The target is L,D-transpeptidase 1 from Mycobacterium tuberculosis: AVPPLQPIPGVASVSPANGAVVGVAHPVVVTFTTPVTDRRAVERSIRISTPHNTTGHFEWVASNVVRWVPHRYWPPHTRVSVGVQELTEGFETGDALIGVASISAHTFTVSRNGEVLRTMPASLGKPSRPTPIGSFHAMSKERTVVMDSRTIGIPLNSSDGYLLTAHYAVRVTWSGVYVHSAPWSVNSQGYANVSHGCINLSPDNAAWYFDAVTVGDPIEVVG

The starting design is a 64-residue minibinder: MLSNLSEEELFAKYQEETSEFIEEVEEYLEENGLDLDDDEVFNEKHEDFIEEFIKKYGKFGKKR

The target site spans strands carrying Val146, Asp148, Leu163, Thr165, His167 and Arg171, a helical stretch from Arg150 to Ile152, and the loop residues Arg143 and Trp174. All complexes here are models, so every binding outcome is a prediction, not a measurement. Each step changes the incumbent, the best binder so far.

Step 1: What does F42I/H46Y do in helix 2 of the starting design, which has no reliable placement on the target?

Result: Computed binding goes up sharply, making this the incumbent. Binder Ile42 rests against target Thr165, while Tyr46 lies against target Val146, Asp148 and Leu163 and hydrogen-bonds to Asp148. Tyrosine plausibly suits this partly greasy, partly polar patch, though the two changes share the credit.

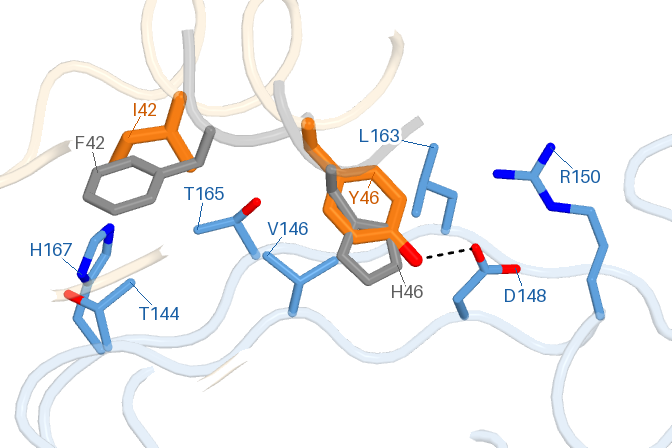
F42I/H46Y near target Val146, Asp148, Leu163 and Thr165, with old side chains gray, new ones orange and target residues blue. Each close-up shows one of several predicted models, with close polar atoms joined by dashes; the discussion ignores those that don't recur across predictions.

Step 2: How does F11S/Q15Y/D39Q fare? In helix 1, Phe11 contacts target Thr151, Trp174 and Ser175, and Gln15 grazes Arg171 and Trp174. In helix 2, Asp39 touches target Thr165 and hydrogen-bonds to His167.

Result: It ranks lower. The binder shifts, with Ser11 bonding to the target's Trp174 backbone, Tyr15 settling around Arg171 and Tyr178, and Gln39 bonding to Thr165. Lost contacts at target Thr165 and His167 may outweigh these gains.

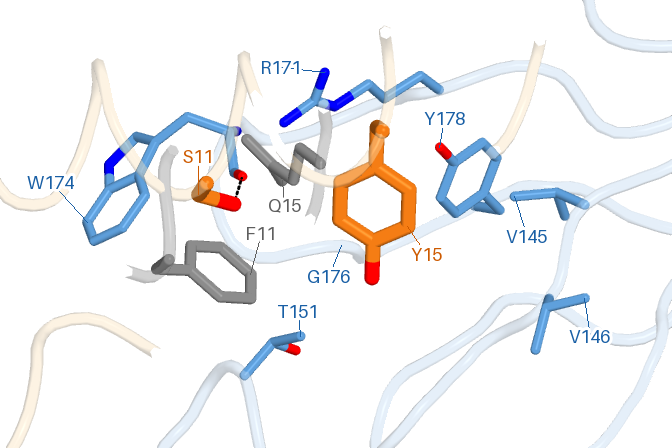
F11S/Q15Y with target Val145, Arg171, Trp174 and Tyr178.

Step 3: What about Y46F, which removes the hydroxyl that bonds to target Asp148?

Result: The modelled interaction gets much weaker, and the binder has no dependable placement. Since the ring remains, the hydroxyl's hydrogen bond is probably an anchor.

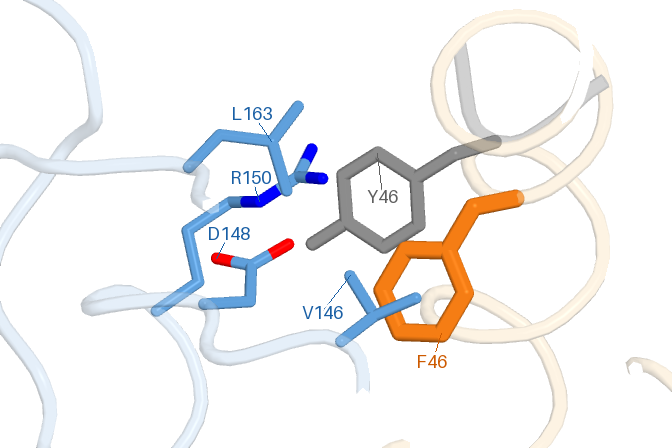
Y46F beside target Val146, Asp148 and Leu163.

Step 4: What happens with I50L, where helix 2 leans on target Arg150?

Result: It scores slightly above the incumbent and replaces it. Leu50 only brushes target Asp148 and Arg150, so the contacts do not explain the small gain.

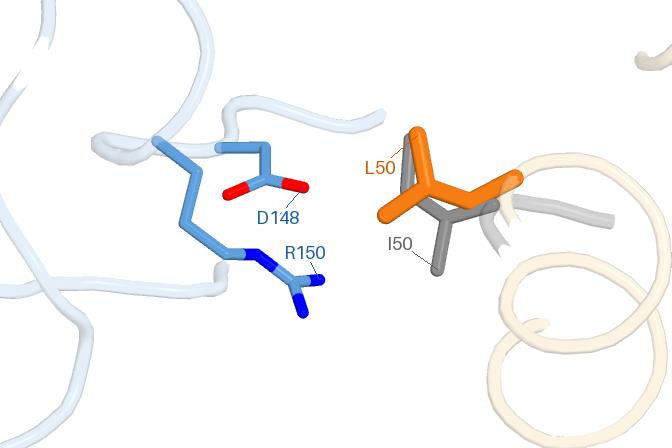
I50L next to target Asp148 and Arg150.

Step 5: Where does Q15D/F60S lead? Gln15 now hydrogen-bonds to target Arg171 and the Trp174 backbone, and the binder's loop residue Phe60 sits against target Thr151.

Result: Computed binding goes down steeply. Asp15 forms a salt bridge with target Arg171, but Ser60 makes no lasting contact. The new charge pair may not repay the lost aromatic packing and backbone bond.

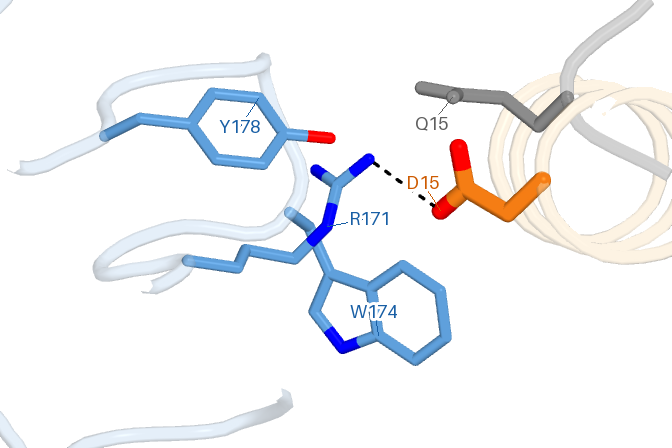
Q15D with target Arg171, Trp174 and Tyr178.

Step 6: What do two loop tyrosines, D37Y/F60Y, bring? Asp37 forms a salt bridge with target Arg143 and bonds to His167, while Phe60 touches target Thr151.

Result: The design ranks far lower. Tyr37 hydrogen-bonds to target Arg143 and Tyr168, and Tyr60 to target Asp148 and Arg150. Losing the salt bridge could be the cost, although neither change is tested alone.

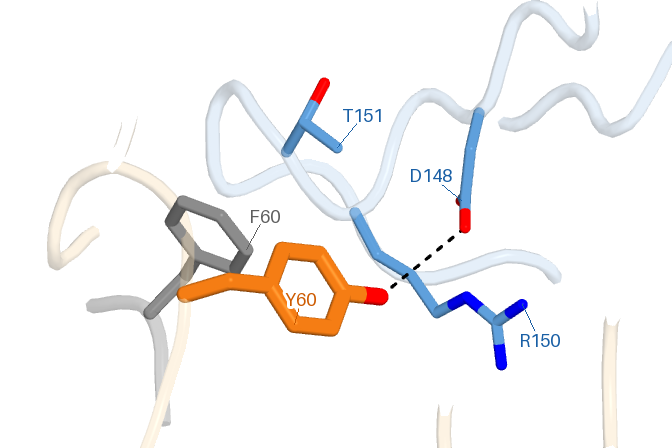
F60Y near target Asp148, Arg150 and Thr151, with the old binder overlaid on the new pose.

Step 7: How about N4D/T18Q/K45V, at three positions without stable target contacts?

Result: The trio is predicted to strengthen binding and is carried forward. Gln18 reaches from helix 1 to target Val146 and hydrogen-bonds to its backbone, while Asp4 and Val45 stay out of contact. Glutamine's longer reach is a plausible explanation, but it is not isolated.

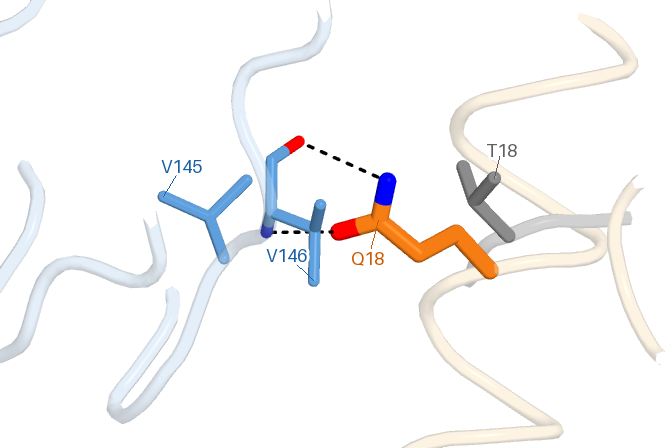
T18Q beside target Val145 and Val146.

Step 8: What follows from F11I/Y46M? Phe11 covers target Thr151 and Trp174 through Gly176, and Tyr46 holds the patch around target Asp148.

Result: The modelled interaction gets weaker. The binder moves, Ile11 meets target Ile152, and Met46 retains only target Val146. Methionine cannot supply tyrosine's hydroxyl, which likely contributes.

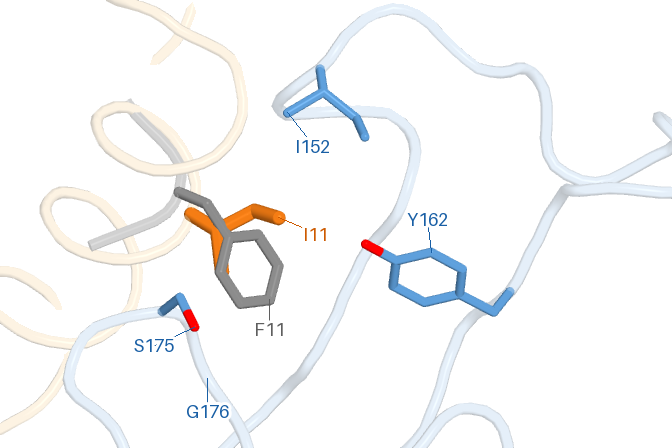
F11I near target Ile152, Ser175 and Gly176, with the old binder overlaid on the new pose.

Step 9: What does reversing two charges with E20K/E47K do? Glu20 has no regular partner on the target, while Glu47 in helix 2 forms a salt bridge with target Arg150.

Result: It scores below the incumbent. Neither lysine holds a target contact, and Lys47 probably turns attraction to Arg150 into repulsion.

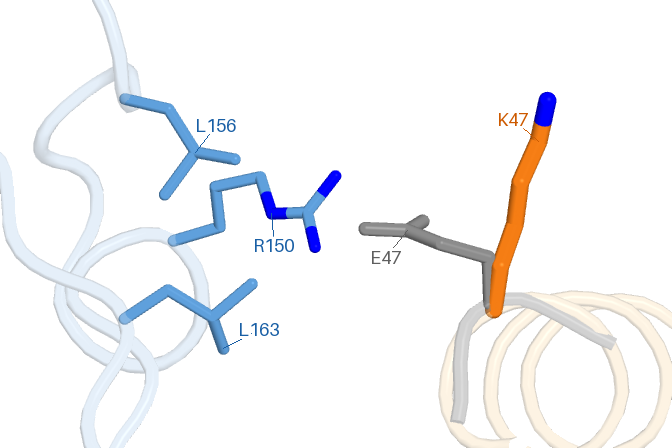
E47K with target Arg150, Leu156 and Leu163.

Step 10: And D39F/E47K, replacing the binder's partners for target His167 and Arg150?

Result: Computed binding goes far down, leaving no convincing placement. Removing polar links at two points along helix 2 may be responsible.

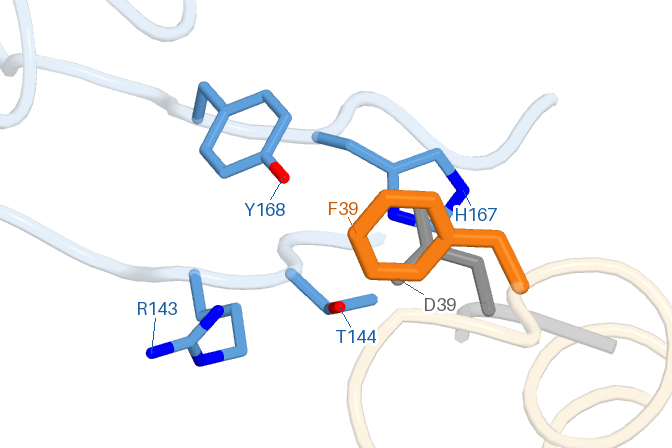
D39F near target Arg143, His167 and Tyr168, with the old binder overlaid on the new pose.

Step 11: What if F11D puts a charge where the ring meets the target's Trp174 region?

Result: Predicted binding is about the same, and the incumbent stays. Asp11 forms a salt bridge with target Arg171, and the binder's tail gains contacts around target Ile152. These may offset the lost ring packing.

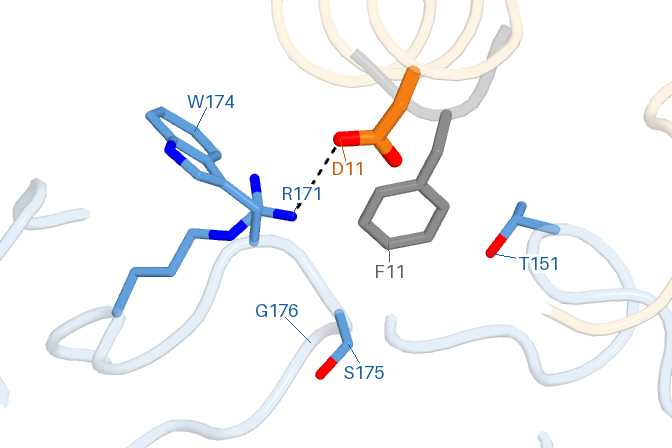
F11D with target Thr151, Arg171 and Trp174.

Step 12: How does E8W/D39Q compare? Glu8 in helix 1 skims target Trp174, and Asp39 engages target Thr165 and His167.

Result: The pair is predicted to weaken binding. Trp8 contacts target Val61, Val65 and Trp174, and Gln39 bonds to target Thr165. The His167 bond and binder Asp37's salt bridge disappear, perhaps costing more than the added packing returns.

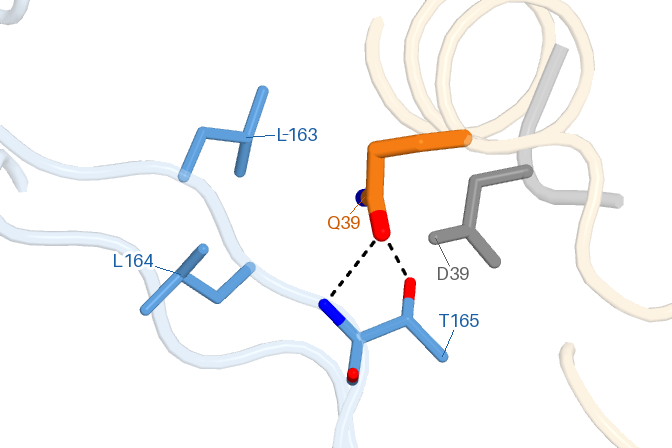
D39Q near target Leu163, Leu164 and Thr165, with the old binder overlaid on the new pose.

Step 13: What comes of Y14H/S19H in helix 1? Tyr14 lies against target Thr151, and Ser19 just reaches target Glu142.

Result: This ranks much lower, and the model cannot place it reliably. Histidine may pack less well than Tyr14, but there are no trustworthy contacts to check.

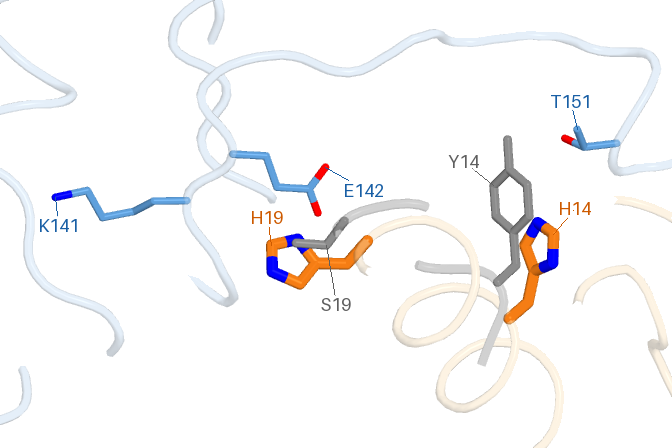
Y14H/S19H near target Lys141, Glu142 and Thr151, with the old binder overlaid on the new pose.

Step 14: What is the effect of D37Q/I42E/E47Q? Asp37 and Glu47 pair with target Arg143 and Arg150, and Ile42 lightly touches target Thr144, Val146 and Thr165.

Result: The modelled interaction gets far weaker, with no clear docking position. Likely causes are neutralizing both salt-bridge partners and putting a charge near the target's nonpolar Val146.

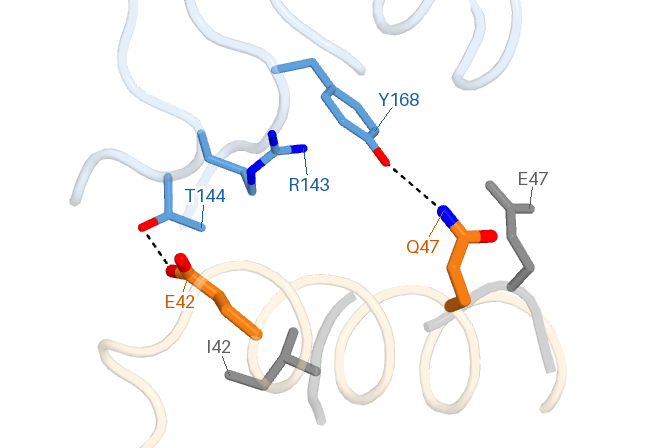
I42E/E47Q with target Arg143, Thr144 and Tyr168, and the old binder overlaid on the new pose.

Step 15: What does F11I/E26T do in helix 1? Phe11 spans target Thr151 and the Trp174 region, and Glu26 hydrogen-bonds to target Thr144.

Result: Computed binding goes up, and this becomes the incumbent. Ile11 keeps contact with target Trp174, while Thr26 has no consistent partner. The contacts do not explain the gain, and either change could be responsible.

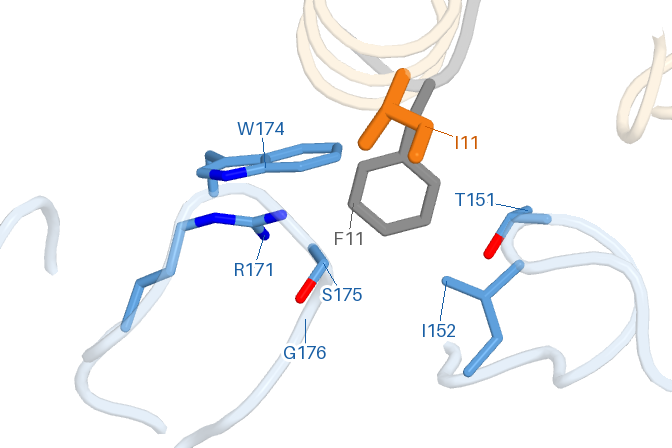
F11I with target Thr151, Arg171 and Trp174.

The best design, ranking far higher than the start, carries N4D/F11I/T18Q/E26T/F42I/K45V/H46Y/I50L: MLSDLSEEELIAKYQEEQSEFIEEVTEYLEENGLDLDDDEVINEVYEDFLEEFIKKYGKFGKKR

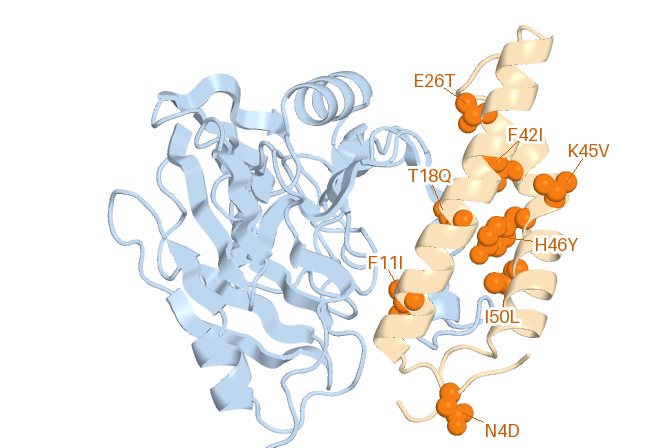
The final complex, with the target pale blue, the binder pale orange and side chains that differ from the start as orange spheres.

Most clearly, the predictions favor tyrosine at binder position 46, with its ring against target Val146 and Leu163 and its hydroxyl on Asp148. Around it they favor acidic side chains: Asp37 for target Arg143, Asp39 for target His167 and Glu47 for target Arg150. They also favor Gln18 at the target's Val146 backbone, Gln15 at target Arg171, and the aromatic Tyr14 and Phe60 against target Thr151, though all these supporting positions were only changed alongside others.

Binder position 11 is more permissive: isoleucine serves against target Trp174, and aspartate is tolerated. The predictions argue against removing the Tyr46 hydroxyl, neutralizing or reversing the acidic partners, or trading them for bulkier side chains simply to add contacts.